Designing an antibody Fv against a bacterial lipoyl-binding domain protein

The site on this target, a bacterial lipoyl-binding domain-containing protein, posed a problem of mixed chemistry. Glutamates and aspartates, which are costly to remove from water, lay among leucines, valines and prolines, which favor burial. A binder had to accommodate both.

The target sequence was: MEKITVKIPQMGLTTEEVTLDEWLVSEGDSVSAGDVLANLQADKAIIELEAPIAGTVVELLVPADDEELLEIGAPVAILDC

The starting antibody Fv was: VH: QVQLQESGPGLVKPSETLSLTCTVSGFPVSGMIWHWVRQAPGKGLEWLGVIIRKGRTTYNTPFTSRLTISVDTSKNQFSLKLSSVTAADTAVYYCARGLNFVIDHWGQGTLVTVSS VL: EIVLTQSPDFQSVTPKEKVTITCRASQSVGYRLHWYQQKPDQSPKLLIKHADYLESGIPSRFSGSGSGTDFTLTINSLEAEDAATYYCQQNRSSPWTFGQGTKLEIK

Co-folded model of the target and the binder:
């Protein structure tokens, strides 16, 4: 089994920060590649954070919080693949 | 470049209120997580509490009745008040930023001595 | 409250040697374990977040490992400026807690 850290993806040249508004999975859930893990917000757009690979959600590293900013590249979840 | 600077009286009498301010430079105080941590002389680090958004706070259990953390967005500052101090409250007090829910930057610290 | 117990409390070390510091949590913290360095008369500095992720600007001789309850900070080739006290810290559960610290001193 391999630990994979899910990070806030690069979304364009001008987007530097997002909020993670809602987790759509819980610790312990099984996911497939491309499954939506969370809703992110950049300015007024909703962006889906997708699982990069199939695995089990081991840990959600940050709470969902629509006011606290996360940087691009911030680690937010760990999958066990 | 974020900078955090603690300010306030270095000497506080027992039973009075310890009051400190952290001035934030290079980053807006709004929308971020801000911590106070202290360190008694020769001792380890003790987390006091955090202010999370628009005044929501969480305090370490021994301090819930004596500690107030607040934010002043117009001055780009956050502050700490600790009431009813004793000699056990003598420590270096640090303000700190929580970025991505991790403490990533610390102020220089300020020593507060509680003495008659 | 989650208690973090570091080992050793104090270690006298030789430059260029490998140094290992441990942190044990009283209950699982997952990967929400962070390491700080505090040099004498200075404020703490973040070294490693989430057990093993090296903070930007920190030399690669520092590394972290572990999950759950058992964690290790490693300095692979100690340098003189690494003389400091090292703290682990968890943010899995409120209140956030620090280990008691490990002081490294250069022989």
């Amino acid at each position: 089994m391999e630990k994979i850290t899910v990070k806030i993806p690069q979304m364009g040249l001008t987007t530097e920060e997002v909020t993670l508004d809602e987790w759509l999975v819980s610790e312990g859930d099984s996911v497939s590649a491309g499954d939506v893990l969370a809703n992110l917000q950049a300015d007024k757009a909703i962006i889906e954070l997708e699982a990069p690979i199939a695995g089990t959600v081991v840990e959600l590293l940050v709470p969902a919080d629509d006011e606290e900013l996360l940087e691009i590249g911030a680690p937010v979840a760990i999958l066990d693949c | 470049q974020v900078q955090l600077q603690e300010s306030g009286p270095g000497l506080v009498k027992p039973s009075e209120t310890l009051s400190l301010t952290c001035t934030v430079s290079g980053f807006p105080v709004s929308g971020m997580i801000w911590h106070w941590v202290r360190q008694a002389p020769g001792k380890g680090l003790e987390w006091l509490g955090v202010i999370i958004r628009k005044g929501r706070t969480t305090y370490n259990t021994p301090f819930t009745s004596r500690l107030t953390i607040s934010v002043d967005t117009s001055k780009n500052q956050f502050s700490l008040k600790l009431s009813s101090v004793t000699a056990a409250d003598t420590a270096v007090y640090y303000c700190a930023r929580g970025l991505n829910f991790v403490i990533d930057h610390w102020g220089q610290g300020t020593l507060v001595t509680v003495s008659s | 409250e989650i208690v973090l117990t570091q080992s050793p409390d104090f270690q006298s070390v030789t430059p260029k040697e490998k140094v290992t510091i441990t942190c044990r949590a009283s209950q699982s913290v997952g990967y929400r374990l962070h390491w700080y360095q505090q040099k004498p008369d200075q404020s703490p500095k973040l070294l490693i977040k989430h057990a093993d992720y090296l903070e930007s600007g920190i030399p690669s001789r520092f590394s972290g490992s572990g999950s759950g309850t058992d964690f290790t900070l490693t300095i692979n080739s100690l340098e003189a400026e690494d003389a400091a006290t090292y703290y682990c810290q968890q943010n899995r559960s409120s209140p956030w807690t620090f280990g008691q610290g490990t002081k490294l001193e250069i022989k």

All structures and binding changes came from a computational model's assessment of each variant, and none was measured. Numbering is sequential along each chain, and binder residues are labelled heavy-chain or light-chain. Each variant was made from, and compared with, the best design so far, called the template.

Light-chain R32L replaced an arginine that formed salt bridges with the target's Glu27 and Glu59, lay against Leu61 and hydrogen-bonded to the Leu60 backbone. According to the prediction, this variant bound worse than the template. It had no reliable binding geometry, plausibly because leucine offered neither a charge nor a side-chain hydrogen-bond donor.

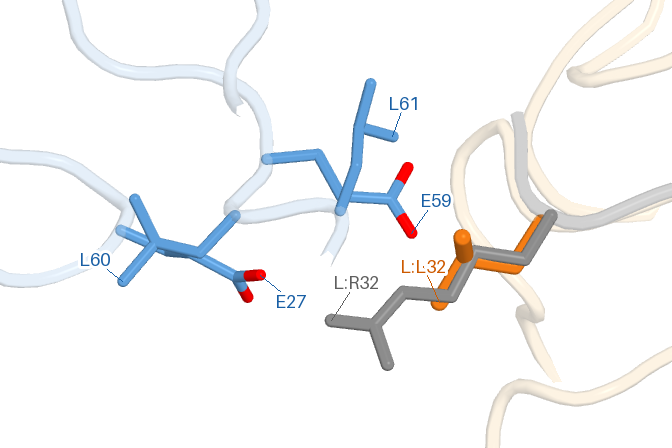
Light-chain R32L is shown with the old side chain gray, the new one orange, and target Glu27, Glu59, Leu60 and Leu61 blue. Here and below, any dashes link polar atoms that lie close in one sampled model; the discussion ignores those that don't recur across predictions.

Heavy-chain I33D altered an isoleucine that only grazed the target's Glu68. As far as predicted binding went, the change was detrimental. The model could not place the binder confidently, and repulsion between the new carboxylate and Glu68 was a likely cause.

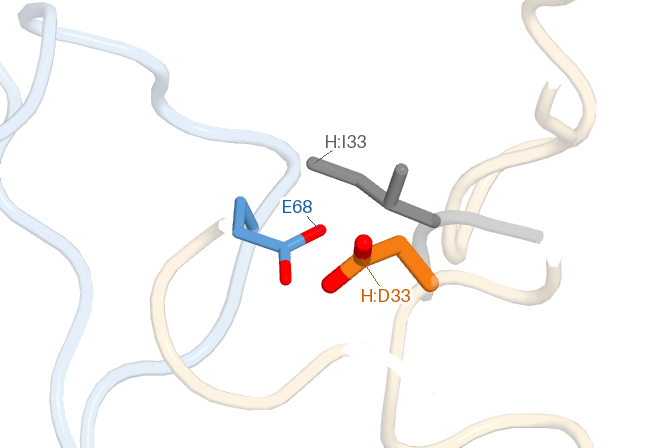
Heavy-chain I33D is shown beside target Glu68.

Heavy-chain G31A added a methyl group where glycine brushed the target's Glu68 and Leu69. Carrying it, the binder was predicted to bind like the template, which was retained. Alanine made only faint contact with Leu69, apparently too little to matter.

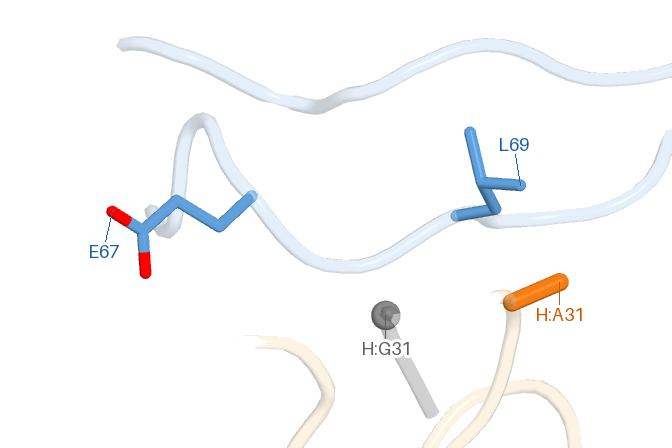
Heavy-chain G31A is shown with target Glu67 and Leu69.

Light-chain Y31Q removed a ring that rested on the target's Lys3 and Ile78, at a position whose backbone hydrogen-bonded to Glu59. In the model, the change seemed unfavorable to binding. No dependable pose emerged, perhaps because glutamine could not replace the ring's broad packing surface.

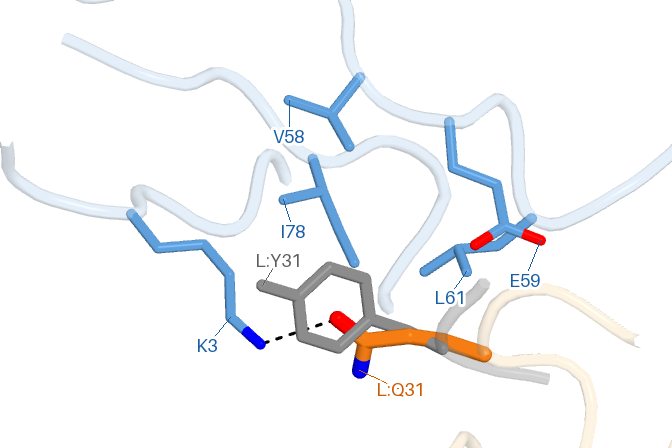
Light-chain Y31Q is shown with target Lys3, Val58, Glu59, Leu61 and Ile78.

Heavy-chain I52N replaced an isoleucine that scarcely reached the target's Asp65. The change boosted predicted affinity and entered the template. The asparagine hydrogen-bonded to the target's Glu67. Elsewhere, heavy-chain Asn100 gained a hydrogen bond to target Glu71, and light-chain Arg32 lost its packing on target Glu59. An amide probably suited this acidic loop better than a hydrocarbon did.

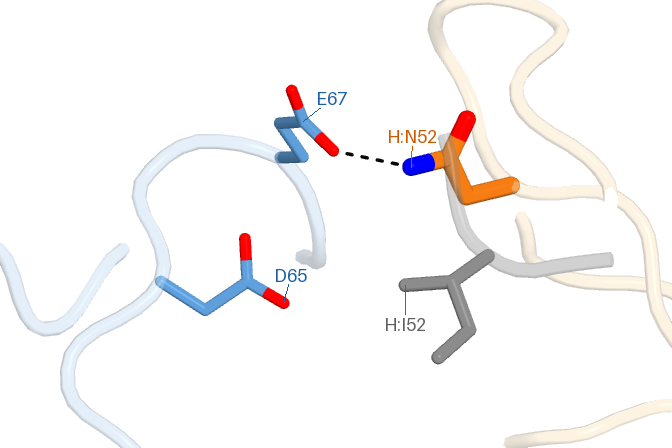
Heavy-chain I52N is shown with target Asp65 and Glu67.

Light-chain Y31R put a cation in place of the tyrosine lying against the target's Lys3, Glu59 and Ile78. The binder bearing it was predicted to stick far worse than the template, and its placement was uncertain. Losing the ring and bringing positive charge near Lys3 may both have contributed.

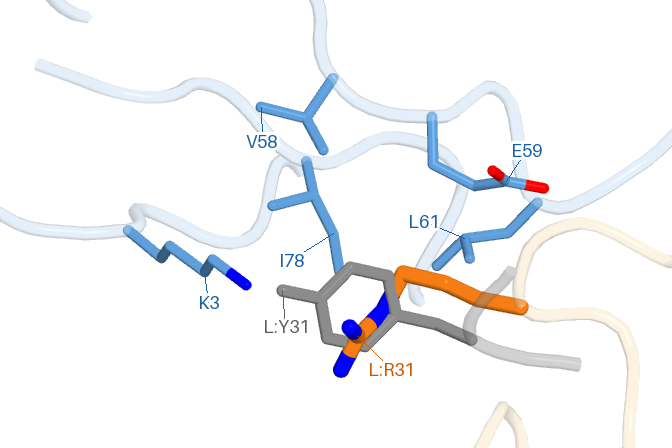
Light-chain Y31R is shown with target Lys3, Glu59 and Ile78.

Light-chain R32K shortened the cation that paired with the target's Glu59, bonded to the Leu60 backbone and touched Leu61. According to the prediction, this variant bound better, and it became the template. Lysine kept all those interactions, while light-chain Arg92 lost its salt bridges to target Glu27 and Glu59. The contacts therefore did not explain the gain.

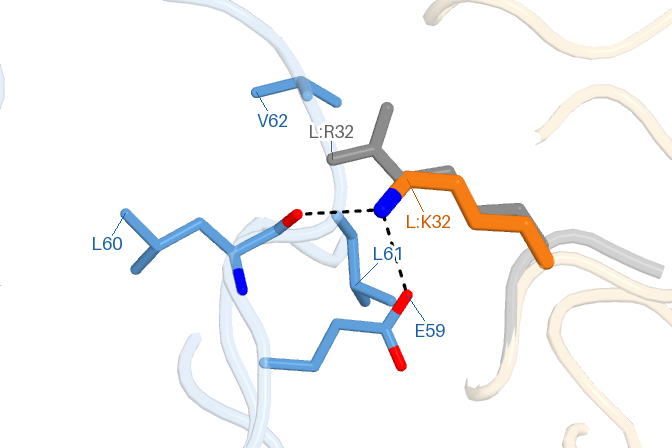
Light-chain R32K is shown with target Glu59, Leu60, Leu61 and Val62.

Light-chain Y53R replaced a tyrosine that hydrogen-bonded to the target's Lys7 and leaned on Lys7 and Pro75. For computed binding, the change was detrimental. Arginine touched and hydrogen-bonded to target Thr5, but it left Pro75 and placed a like charge near Lys7, which probably outweighed the new bond.

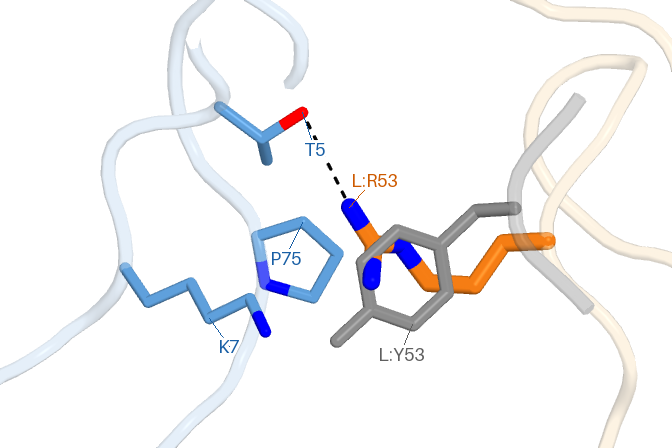
Light-chain Y53R is shown with target Thr5, Lys7 and Pro75.

Light-chain Y31L substituted an aliphatic side chain for the ring, which now covered the target's Lys3, Val58, Glu59 and Ile78. Carrying it, the binder was expected to bind worse than the template. Leucine kept the backbone hydrogen bond and touched Glu59, Leu61 and Ile78, but missed Lys3 and Val58, and packing shifted elsewhere too. Hydrophobicity alone appeared insufficient here.

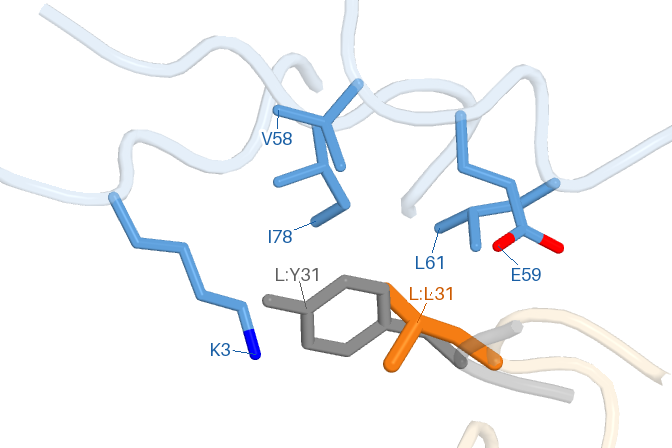
Light-chain Y31L is shown with target Lys3, Val58, Glu59, Leu61 and Ile78.

Light-chain D52W replaced an aspartate that formed a salt bridge with the target's Lys3. Placed in the template, it seemed unfavorable to modelled binding. Tryptophan merely skimmed target Thr5, and new contact between light-chain Lys49 and target Pro75 apparently did not repay the lost ion pair.

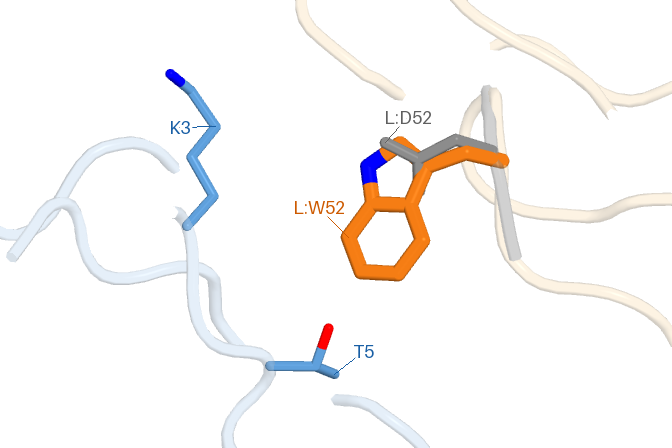
Light-chain D52W is shown with target Lys3 and Thr5.

Light-chain Y31I put a beta-branched residue where tyrosine met the target's Lys3, Val58, Glu59 and Ile78. The change severely compromised predicted affinity and left no trustworthy pose. Together with glutamine, arginine and leucine, it suggested that this patch favored a flat aromatic side chain.

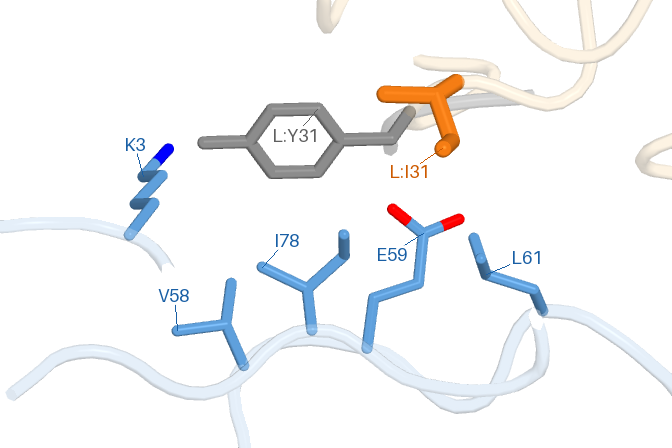
Light-chain Y31I is shown with target Lys3, Val58, Glu59 and Ile78.

Heavy-chain R53Y and light-chain Y53R came together. The heavy-chain arginine had hydrogen-bonded to the target's Glu67 backbone and lain along Glu68 and Leu69, while the light-chain tyrosine had contacted target Lys7 and Pro75. The binder bearing both was predicted to stick far worse than the template, with no well-defined pose. The light-chain change had been harmful alone, and removing a cation from the acidic loop may have added to the cost.

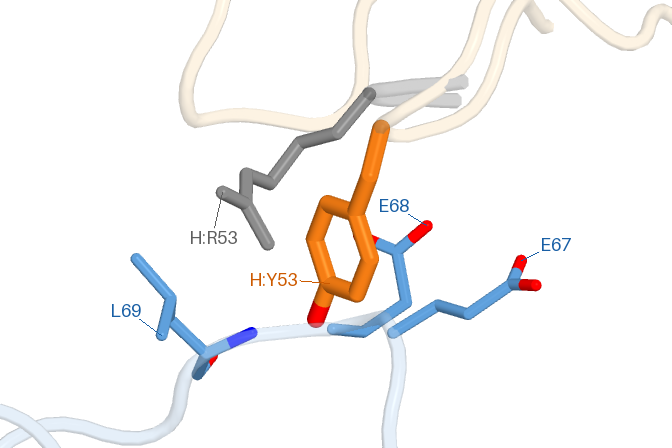
Heavy-chain R53Y is laid onto the earlier design's pose, with target Glu67, Glu68 and Leu69.

Heavy-chain F101T shrank a residue that sat against the target's Val62, Pro63, Glu68 and Leu70. By the prediction, this variant bound better, and it became the template. Threonine still touched Val62 and Glu68, and its backbone hydrogen-bonded to Glu68. Heavy-chain Asn100 gained a backbone-to-backbone bond with target Leu69, which heavy-chain Leu99 now touched. Heavy-chain Lys54 also gained a bond to the target backbone, while heavy-chain Arg53 lost one. The smaller residue may have let the main chains approach more closely.

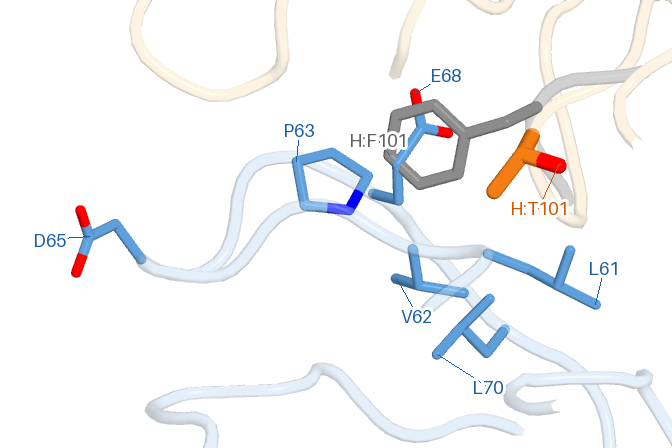
Heavy-chain F101T is shown with target Val62, Pro63, Glu68 and Leu70.

Light-chain G30H added a ring where glycine lightly touched the target's Glu59. In terms of predicted binding, it was strongly detrimental. The model settled on no convincing complex, so crowding or an altered loop conformation remained only possible explanations.

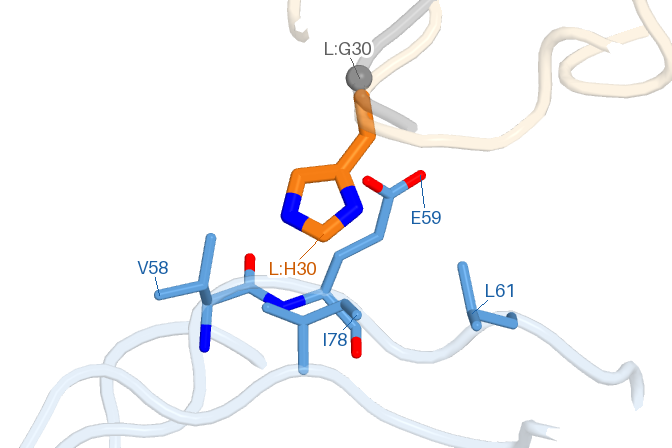
Light-chain G30H is laid onto the earlier design's pose, with target Val58, Glu59, Leu61 and Ile78.

Heavy-chain G31R replaced a glycine that by now had no consistent target contact. Carrying it, the binder was computed to bind far worse than the template. Arginine formed a salt bridge with target Glu17, and other polar contacts appeared, but heavy-chain Arg53 came off target Glu68 and heavy-chain Lys54 lost its bond to the target's Asp65 backbone. These exchanges did not explain so large a drop, although the earlier tolerance of alanine suggested a size limit.

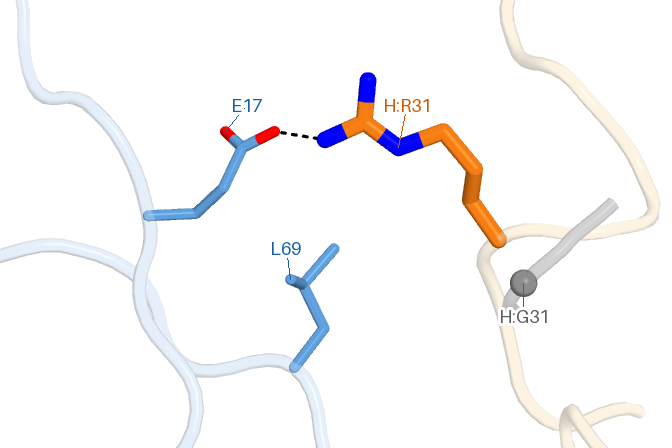
Heavy-chain G31R is shown with target Glu17 and Leu69.

Light-chain K32R returned arginine to the position where lysine engaged the target's Glu59, Leu61 and Leu60 backbone. In this template, the change seemed unfavorable to predicted binding. Arginine kept the salt bridge and hydrogen bond but did not pack against Glu59, and the heavy chain gained polar contacts. The contacts again gave no clear reason, though lysine's compact charged tip may have fitted better.

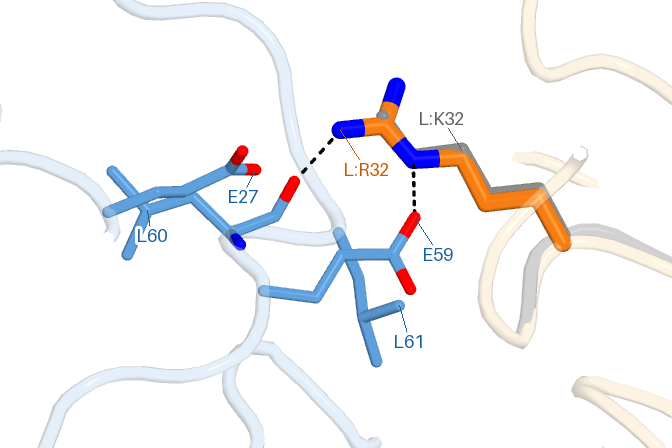
Light-chain K32R is shown with target Glu27, Glu59, Leu60 and Leu61.

Heavy-chain L99Y enlarged a residue resting on the target's Leu69 and Glu71. The change greatly compromised computed affinity. Tyrosine kept those contacts and also touched and hydrogen-bonded to target Glu17, so the contacts left the loss unexplained.

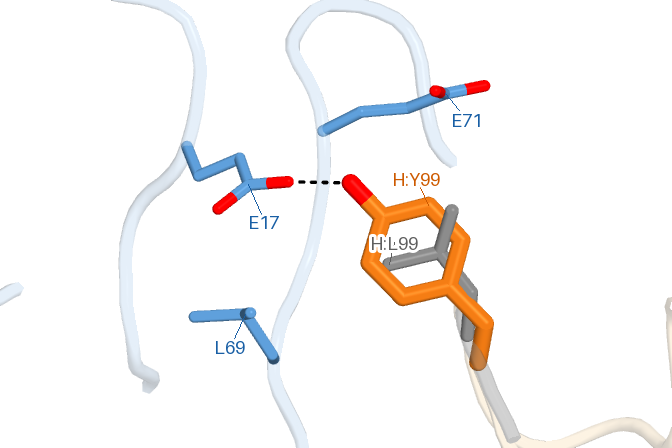
Heavy-chain L99Y is shown with target Glu17, Leu69 and Glu71.

Heavy-chain I33A and light-chain Y53L together replaced an isoleucine lying against the target's Glu68 and a tyrosine lying against its Lys7 and Pro75. The binder bearing both was predicted to stick better than the template, and both were kept. Alanine made no lasting contact, and leucine retained only Pro75. Reduced bulk may have eased the fit, but neither change could be credited alone.

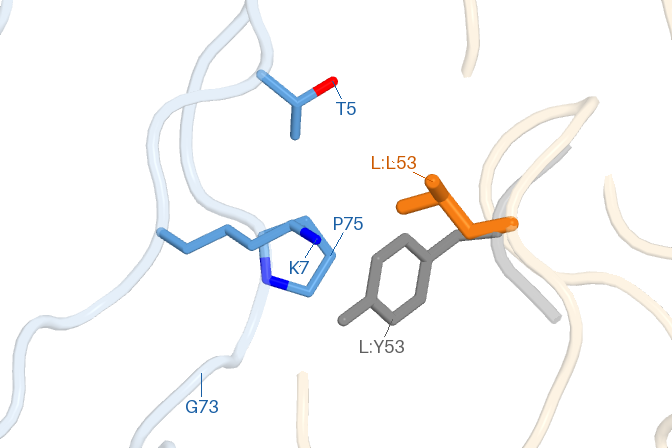
Light-chain Y53L is shown with target Thr5, Lys7, Gly73 and Pro75.

That variant was the best overall and was predicted to bind far better than the start. It carried heavy-chain I33A, I52N and F101T with light-chain R32K and Y53L.

Its sequence was: VH: QVQLQESGPGLVKPSETLSLTCTVSGFPVSGMAWHWVRQAPGKGLEWLGVINRKGRTTYNTPFTSRLTISVDTSKNQFSLKLSSVTAADTAVYYCARGLNTVIDHWGQGTLVTVSS VL: EIVLTQSPDFQSVTPKEKVTITCRASQSVGYKLHWYQQKPDQSPKLLIKHADLLESGIPSRFSGSGSGTDFTLTINSLEAEDAATYYCQQNRSSPWTFGQGTKLEIK

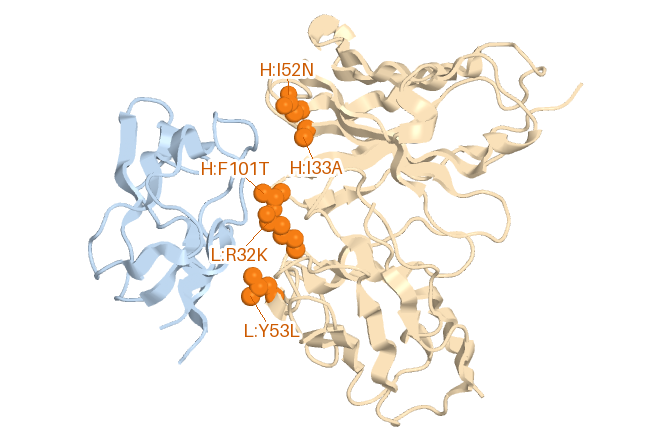
The final complex is shown with the target pale blue, the binder pale orange, and side chains that differ from the start as orange spheres.

On the light chain, the predictions favored Tyr31 over the target's Lys3 and Ile78, Lys32 against the target's Glu59 and Leu60 backbone, and an acidic Asp52 opposite the target's Lys3. Light-chain His50 and Leu53 together covered the nonpolar patch at target Leu61 and Pro75. On the heavy chain, they favored polar Asn52 beside basic Arg53, Lys54 and Arg56 along the acidic loop, and an uncharged residue at position 33. Aliphatic heavy-chain Leu99, hydrogen-bonding Asn100 and small Thr101 held the target's stretch from Glu68 to Glu71.

The predictions disfavored acid near the target's Glu68, cations near its Lys3 or Lys7, and bulky replacements at light-chain position 30 or heavy-chain positions 31 and 99, even where these reached target Glu17. Overall, they rewarded locally matched charge and side chains sized to fit more than added contacts.